A leucine set between a lysine and a glutamate places a greasy side chain amid charges on small ribosomal subunit protein uS7c (rps7) of Euglena longa. This protein is the target, and the binder is an antibody Fv.

Target sequence: MSTRKLQKRKILPNDSIYNSLLVSQTINKILSKGKKNIARYIFYKSMQNIEKIKNENPLDIFKKAVDNATPSIELRTQKRKKGQISKISIKTKLERRNKIALKFIINSAKKRSEKNIIQKLQGEILDAYNNTGAAVQKKEEIEKSKSPVNNNKKFISKNKKSKNKKQKKRLKRKKNIY

Starting heavy and light chains: VH: QITLKESGPTLVKPTQTLTLTCTVSGFSLSSYYVHWIRQPPGKALEWLGVIYYSGSTDYNAAFMSRLTITKDNSKNQVVLTMNNMDPVDTATYYCARDYYDLRGYYFDYWGQGTLVTVSS VL: DIQMTQSPSSLSASVGDRVTITCKASQDISNYVAWYQQKPGKAPKLLIYAASSLQSGVPDRFSGSGYGTDFTFTISSLQPEDIATYFCQQYDDLPYTFGQGTKLEIK

Modelled complex:
């Protein structure tokens, strides 16, 4: 905290298994209104499954997955006078960009076709670890955007049918072979 | 060390309700899910359903109108209730522990099974 | 529902023979197949998961392969204790479904 008078914000403790603030933040973003024990179970079980699949430290896998999904810039909604809304590109601290990546991973996992939320989350984490999947695609779309500081500019997403996008989809299918 | 055991009546009359209890040891119902699966004599296994950590369930659509699965974590028990039994429901009923991979569940430990006969 | 069609329904082989059993899924299920052994009067025992991964404690004479719709289970050198019914299970989509089984006998 700063040397100023402490603001009344709750300090988020590290998680009890990995002793990681990143893990605690992730578990909080999975939470469905007061269901924190369920969110912990979902995340820790996903991490256990990842460890079995990769035979590597699952925290290191998760950190790389988050890094791969972390944009270097953030698009923000800026209100204008009379309620008009626009988006602008800004550079932000790494901590805030990591929170964006966590949102991408969790929201993308929920949209996956696997049979349960644990498998959805582990699949998205593994894809992001390999620099593929919907969360990384969201990150790439943001990084191609030069601006929404101009209200008439569109977000950069040149063509959804790029060769790299098709190749990432094929790799994603092969990773689900286990 | 990991065990599952089915208990309950072995004879049920048509239209009656079957209640079976699966008692587990060697693992926590907070970490693994228990499924119900049955095998009619001389026929293939049929998956009935599962109860998840949160208390939510998935049921085989063919049985879901008659089927309820509940659990009690403190007693290490998963309970199957099946209404309106019919002679075609005669089967050996198993509870089984799941094992995860990326796409779903398959069953690494099974109870010994209990034969339930439905007849007048 | 995904149908699992298993072939053959019964099989007779000698000790030391290579035994092959197949399962065909009614739709693409990637590698989400498990194989079980069930001896008379006993509960099923898991042998193979993810089409080709050997369960812990299972002898390496058992193996599996396949992807998509066509899956194969193999015993490389049949032993007397392998008398059982073998069956596949898909776990790609609910409800989970099982093959009808292959009864394996020794000549």
């Amino acid at each position: 905290m700063s040397t100023r008078k402490l603001q009344k914000r709750k300090i988020l403790p590290n998680d009890s298994i990995y002793n990681s603030l990143l893990v605690s933040q992730t578990i909080n973003k999975i939470l469905s209104k007061g269901k924190k024990n369920i969110a912990r179970y979902i995340f820790y079980k996903s991490m256990q499954n990842i460890e079995k699949i990769k035979n590597e430290n699952p925290l290191d896998i998760f950190k790389k997955a988050v890094d791969n999904a972390t944009p270097s810039i953030e698009l923000r909604t800026q209100k204008r006078k009379k309620g008009q809304i626009s988006k602008i590109s800004i550079k932000t601290k790494l901590e805030r960009r990591n929170k964006i990546a966590l949102k991408f991973i969790i929201n993308s996992a929920k949209k996956r076709s696997e049979k349960n939320i644990i498998q959805k989350l582990q699949g998205e984490i593994l894809d992001a670890y390999n620099n593929t999947g919907a969360a990384v695609q969201k990150k790439e779309e943001i990084e191609k955007s030069k601006s929404p500081v101009n209200n008439n500019k569109k977000f950069i997403s040149k063509n959804k049918k790029s060769k790299n996008k098709k190749q990432k989809k094929r790799l994603k299918r092969k990773k689900n072979i286990y | 060390q990991i065990t599952l055991k089915e208990s309950g009546p072995t004879l049920v009359k048509p239209t009656q309700t079957l209640t079976l209890t699966c008692t587990v040891s060697g693992f926590s119902l907070s970490s693994y899910y228990v499924h119900w699966i049955r095998q009619p004599p001389g026929k293939a296994l049929e998956w009935l359903g599962v109860i998840y950590y949160s208390g939510s369930t998935d049921y085989n659509a063919a049985f879901m109108s008659r089927l309820t699965i509940t659990k009690d974590n403190s007693k290490n028990q998963v309970v199957l209730t099946m209404n309106n039994m019919d002679p075609v429901d005669t089967a050996t009923y198993y509870c089984a522990r799941d094992y995860y991979d990326l796409r779903g569940y398959y069953f690494d430990y099974w109870g010994q099974g209990t034969l339930v006969t439905v007849s007048s | 529902d995904i149908q699992m069609t298993q072939s053959p329904s019964s099989l007779s082989a000698s000790v030391g023979d290579r035994v092959t059993i197949t399962c065909k899924a009614s739709q693409d299920i990637s590698n989400y197949v498990a194989w079980y052994q069930q001896k008379p009067g006993k509960a099923p025992k898991l042998l193979i998961y993810a089409a080709s991964s050997l369960q812990s404690g299972v002898p390496d004479r058992f193996s599996g392969s396949g992807y998509g719709t066509d899956f194969t289970f193999t015993i490389s050198s049949l032993q007397p204790e392998d008398i059982a019914t073998y069956f596949c299970q898909q776990y790609d989509d609910l409800p989970y479904t099982f093959g009808q089984g292959t009864k394996l006998e020794i000549k």

Every structure and effect on binding here is a computed estimate, presumably reasonable but never measured. Numbering is sequential along each chain, and binder residues are marked heavy or light. Each round alters the template, the best design so far, and is judged against it.

Round 1 evaluates heavy Y105->L with light D93->N, which together are predicted neither to help nor to hurt binding. CDR-H3 loses an aromatic ring and CDR-L3 a negative charge, but neither this variant nor the starting design can be placed reliably on the target.

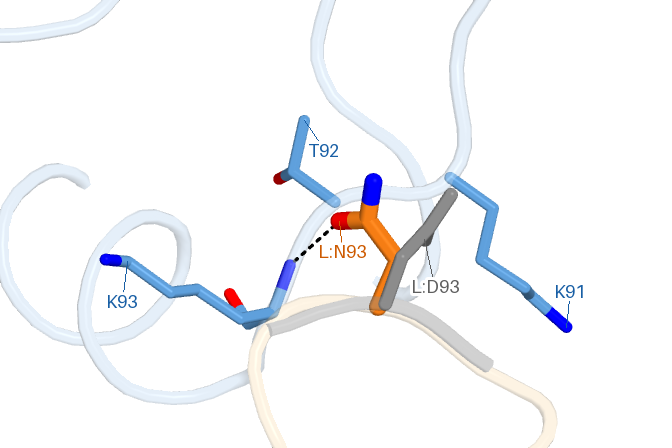
Light D93->N is shown near target K91, T92 and K93, with the old side chain gray, the new one orange and target residues blue. Each close-up shows one of several predicted models, with close polar atoms joined by dashes; the text follows the consensus of the predictions, so the two can differ.

In round 2, heavy Y33->R leaves the modelled hold on the target as it was. Exchanging a ring in CDR-H1 for a flexible cation yields no dependable pose.

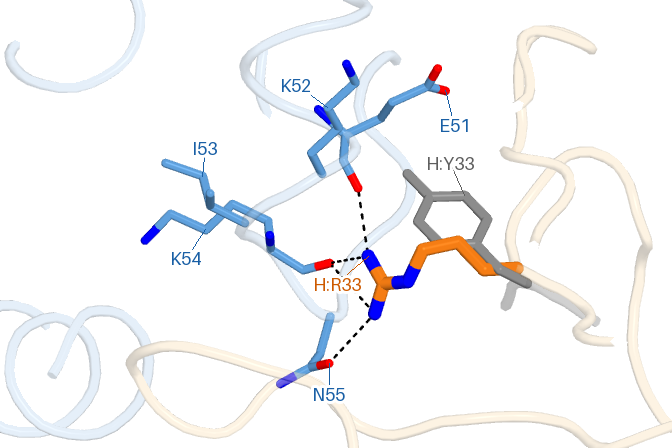
Heavy Y33->R is shown with target residues E51 through N55.

For heavy Y99->G with light D93->N, in round 3, the predicted change in binding is nil. Removing this CDR-H3 side chain leaves the placement unresolved.

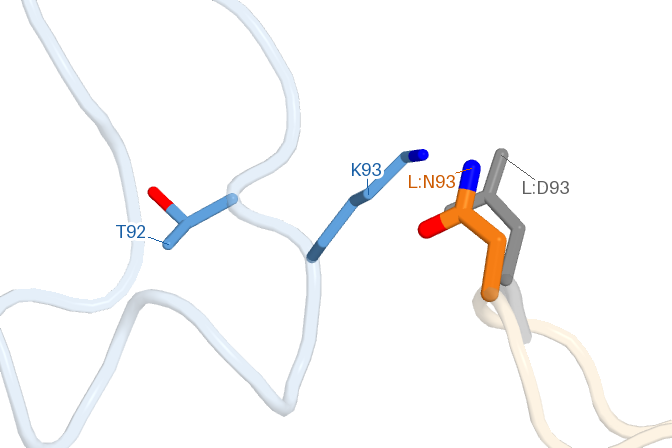
Light D93->N is shown with target T92 and K93.

In round 4, the computed affinity conferred by heavy G104->A, heavy Y106->S and light D93->N equals that of the template. There are still no trustworthy contacts to interpret, and the starting design stays.

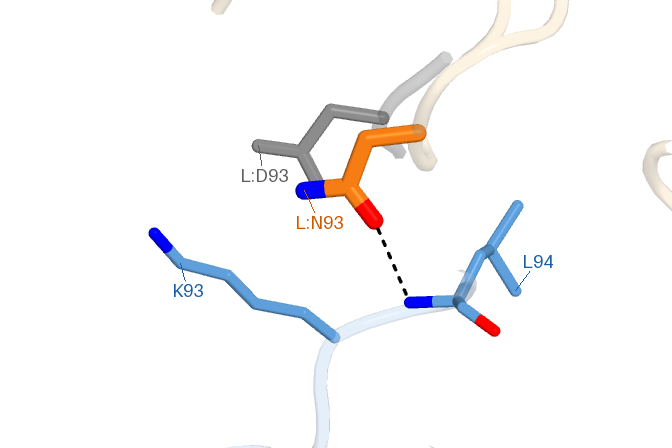
Light D93->N is shown with target K93 and L94.

With heavy Y106->G, heavy F107->M and light D93->N, in round 5, the binder is expected to bind far more tightly. A defined pose emerges, yet neither new heavy residue keeps contact with the target, and light N93 only grazes target K93. The light substitution has appeared before without benefit, so a plausible inference is that less bulk near the base of CDR-H3 lets the loop adopt a suitable shape. No single substitution is isolated, and all three enter the template.

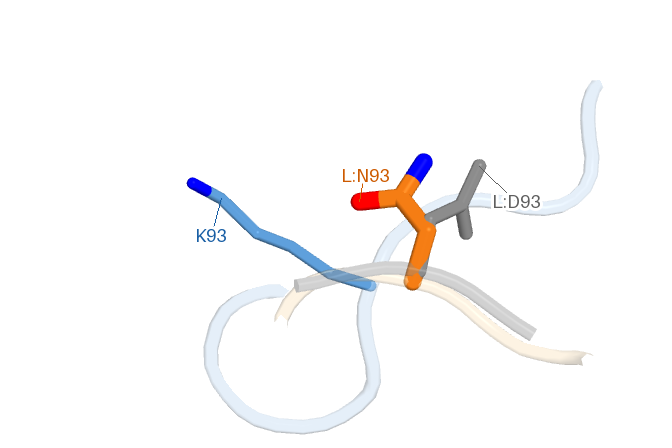
Light D93->N is shown with target K93.

Round 6 evaluates heavy L102->F, heavy Y109->V and light N93->D, which have little predicted effect on binding. Heavy F102 lies against the same target residues as the leucine: L21, L22, Q25, E95, N98 and K99. Light D93 rests on target K93, while heavy position 109 makes no lasting contact. Gains elsewhere, such as heavy Y33 against target D67, may offset losses such as the salt bridge from heavy D101 to target K63. The template stands.

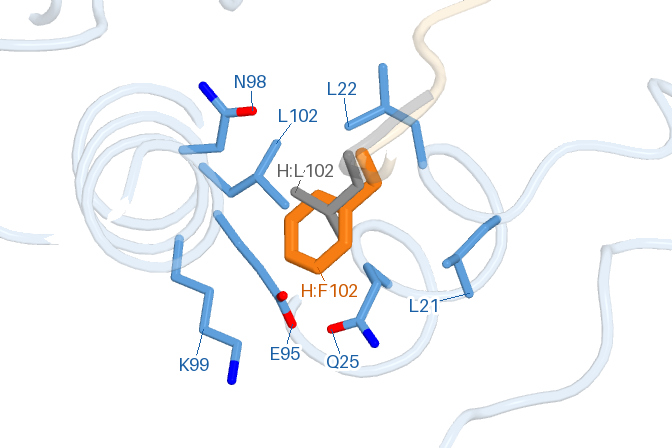
Heavy L102->F is shown among target L21, L22, Q25, E95, N98, K99 and L102.

In round 7, heavy D101->S, G106->Y and M107->F leave the modelled hold far looser, and the pose becomes uncertain. In the template, heavy D101 hydrogen-bonds to target S20 and the backbone of L21 and L22, and pairs with target K63. A short, neutral serine is unlikely to reproduce that network. However, the other two substitutions undo the heavy changes of round 5, so the loss cannot be assigned to serine alone. None is kept.

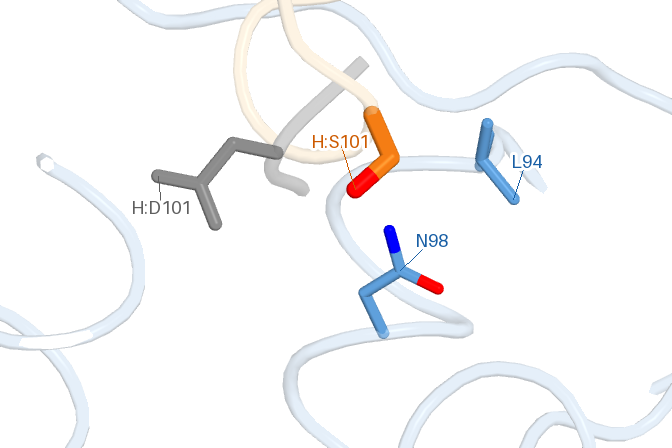
Heavy D101->S is shown with target L94 and N98, the old binder overlaid on the new pose.

For heavy G106->S and M107->F, in round 8, the predicted change in binding is a large decrease. The binder loses its defined placement even with heavy D101 intact. Neither replaced residue has a steady target partner, which suggests an indirect effect on loop shape. The template is unchanged.

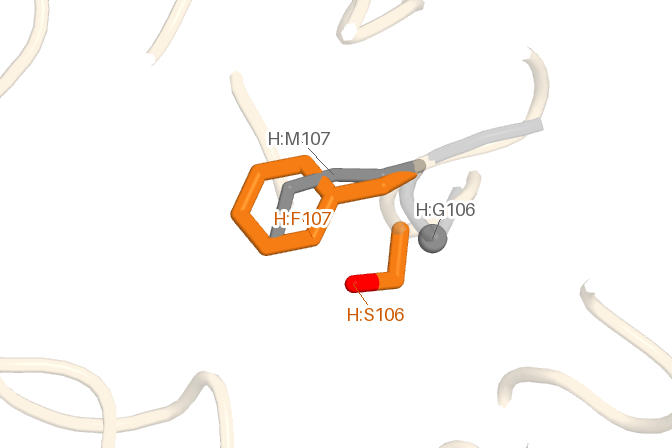
Heavy G106->S and M107->F are shown, with no target residue near enough to draw.

In round 9, the computed affinity conferred by heavy M64->K and Y109->V slightly exceeds that of the template. Neither position, the first in the framework and the second in CDR-H3, holds the target before or after. Heavy Y33 gains packing on target D67, while heavy Y100 loses a hydrogen bond to the backbone of target E95 and heavy D101 stops packing against target L21. These contacts do not clearly explain the small gain. Both substitutions are carried forward.

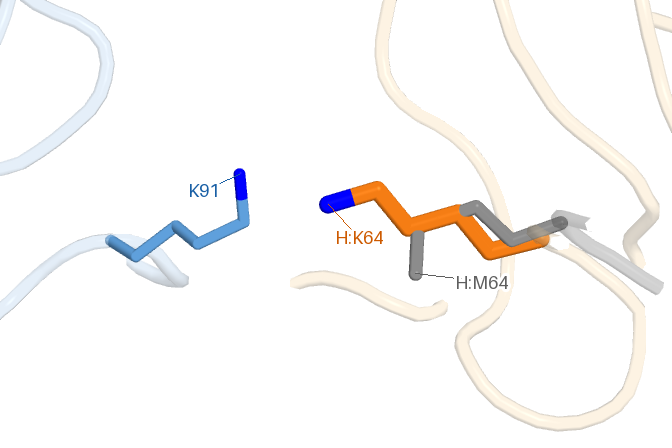
Heavy M64->K is shown with target K91.

With heavy K64->M and Y100->W, in round 10, the binder is expected to bind far less tightly. Heavy Y100 rests on target L94 and hydrogen-bonds through its backbone to target K63, whereas the variant has no reliable pose. Methionine at heavy 64 is tolerated in rounds 5 and 6, so the likelier cause is an indole too bulky for this spot. The template stays.

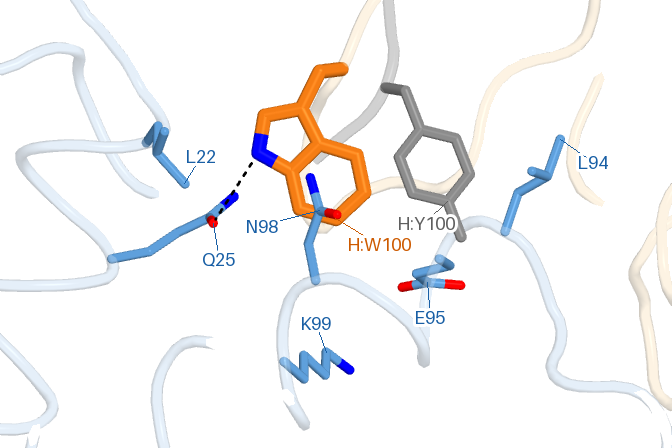
Heavy Y100->W is shown with target L22, Q25, L94, E95, N98 and K99.

Round 11 evaluates heavy K64->M, L102->F and G106->A, which are predicted to hurt binding greatly. The packing of heavy L102 around target L21 and L22 gives way to an unresolved placement, and the variant is dropped. Because round 6 accommodates both heavy M64 and F102, suspicion falls on the alanine. Glycine permits backbone angles that other residues resist, which could explain why no variant with tyrosine, serine or alanine at heavy 106 settles on the target.

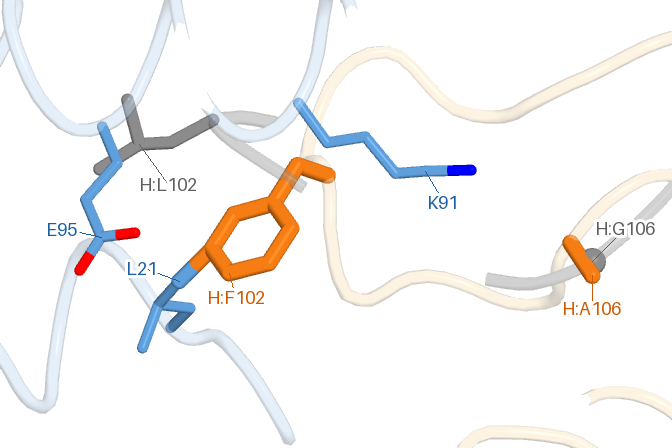
Heavy L102->F and G106->A are shown with target L21, K91 and E95.

In round 12, heavy K64->M, heavy L102->F and light L94->F leave the modelled hold about as it was. Heavy F102 keeps the leucine's partners and adds target L102. Light position 94 trades a backbone hydrogen bond with target T92 for packing on target L94, and heavy M64 meets target K168 through R170. Heavy Y33 shifts its packing from target D67 to L94, heavy D58 pairs with target K169, and heavy D101 loses its salt bridge. The exchanges appear to cancel, and the template is retained.

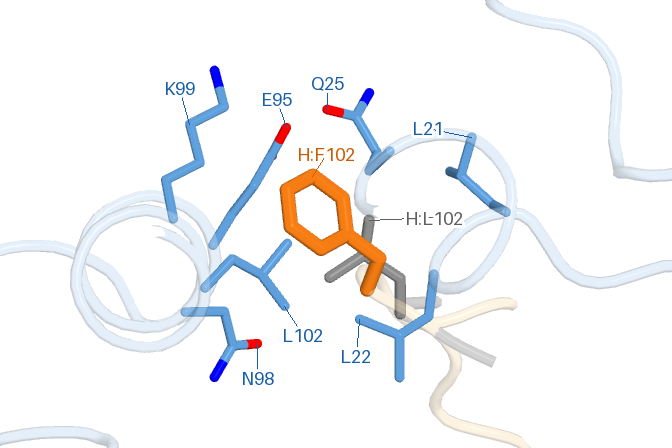
Heavy L102->F is shown with target L21, L22, Q25, E95, N98, K99 and L102.

In round 13, the computed affinity conferred by heavy G55->D, S56->N, K64->M and L102->F with light L94->F exceeds that of the template. The pose shifts, with heavy F102 covering the leucine's patch, light F94 and heavy Y33 meeting target L94, and heavy Y52 reaching target D67. Only the two CDR-H2 substitutions distinguish this variant from round 12, so that pair makes the difference in this background. Their effect is probably indirect: heavy N56 merely brushes target D67 and K139, and heavy D55, like M64, has no steady partner. All five enter the template.

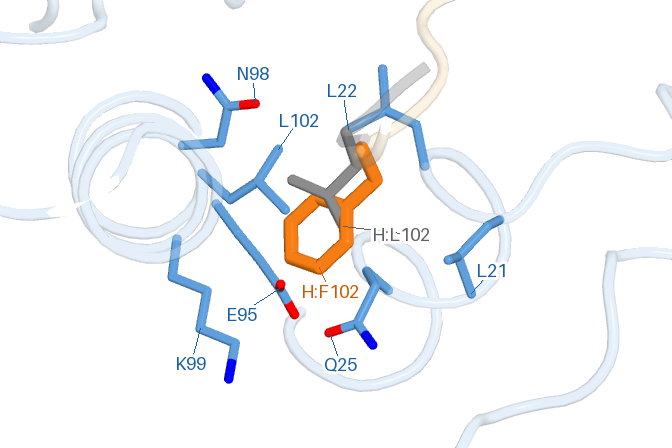
Heavy L102->F is shown against target L21, L22, Q25, E95, N98 and K99.

For heavy S54->N with light N93->W, in round 14, the predicted change in binding is negligible. Where the serine simply rests on target D67, heavy N54 hydrogen-bonds to both D67 and N68. Light W93 extends the packing on target K93 to T92. But the pose moves, heavy Y33 and Y52 stop packing on target D67, and heavy Y99 loses its hydrogen bond to target K63. New contacts seem only to replace old ones, and neither substitution is kept.

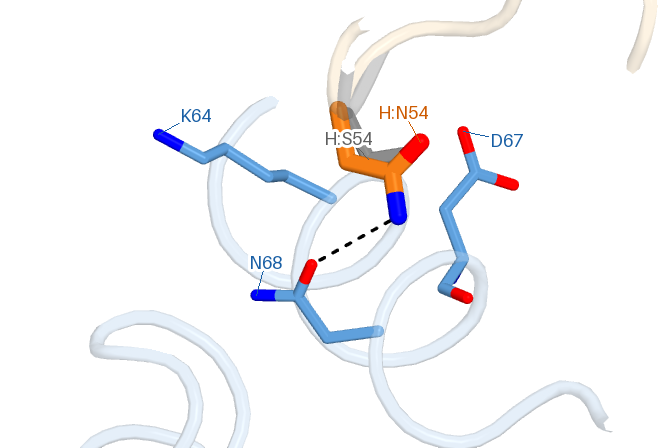
Heavy S54->N is shown with target K64, D67 and N68.

With heavy N56->R and light D28->S, in round 15, the binder is expected to bind about as tightly. The longer arginine reaches target E143 for a salt bridge and hydrogen-bonds to the backbone of target T70, but also approaches the like charge of target K139. Light S28 gives up glancing contacts with target K5 and R9. As the pose shifts, heavy S30 and Y33 lose their packing on target D60 and D67, respectively. Repulsion and lost packing may balance the new bonds, and the template stands.

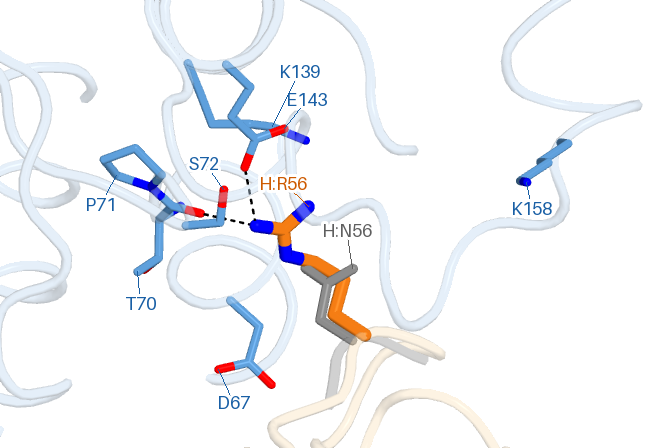
Heavy N56->R is shown with target residues including D67, T70, K139 and E143.

The best design overall comes from round 13 and is predicted to bind far better than the start. It carries heavy G55->D, S56->N, L102->F, Y106->G, F107->M and Y109->V, with light D93->N and L94->F.

Final heavy and light chains: VH: QITLKESGPTLVKPTQTLTLTCTVSGFSLSSYYVHWIRQPPGKALEWLGVIYYSDNTDYNAAFMSRLTITKDNSKNQVVLTMNNMDPVDTATYYCARDYYDFRGYGMDVWGQGTLVTVSS VL: DIQMTQSPSSLSASVGDRVTITCKASQDISNYVAWYQQKPGKAPKLLIYAASSLQSGVPDRFSGSGYGTDFTFTISSLQPEDIATYFCQQYDNFPYTFGQGTKLEIK

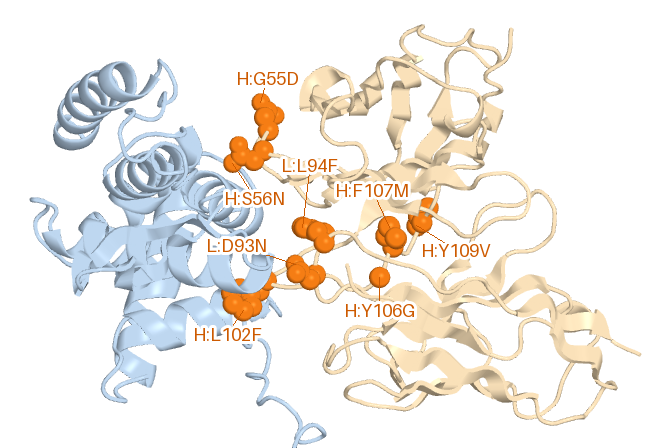
The final complex is shown with the target pale blue, the binder pale orange and side chains that differ from the start as orange spheres.

The predictions favor an interface centered on CDR-H3. Aspartate at heavy 101 hydrogen-bonds to target S20 and the backbone of L21 and L22, while leucine or phenylalanine at heavy 102 covers the adjoining patch. Tyrosines at heavy 99 and 100 engage target K63. Aromatic rings at heavy 33, 52 and 100 and light 94 gather on target L94, and heavy Y33, Y52, Y53 and S54 surround target D67. Acidic side chains suit the nearby basic residues, with heavy D58 pairing with target K91 and R97, and light D92 with target K93.

The predictions also favor residues that make little or no contact: glycine with methionine at heavy 106 and 107, and aspartate with asparagine at heavy 55 and 56. They argue against a side chain at heavy 106 or tryptophan at heavy 100, though each is tested only alongside other substitutions. They show no benefit from extra polar bonds in CDR-H2 when existing packing is lost in exchange.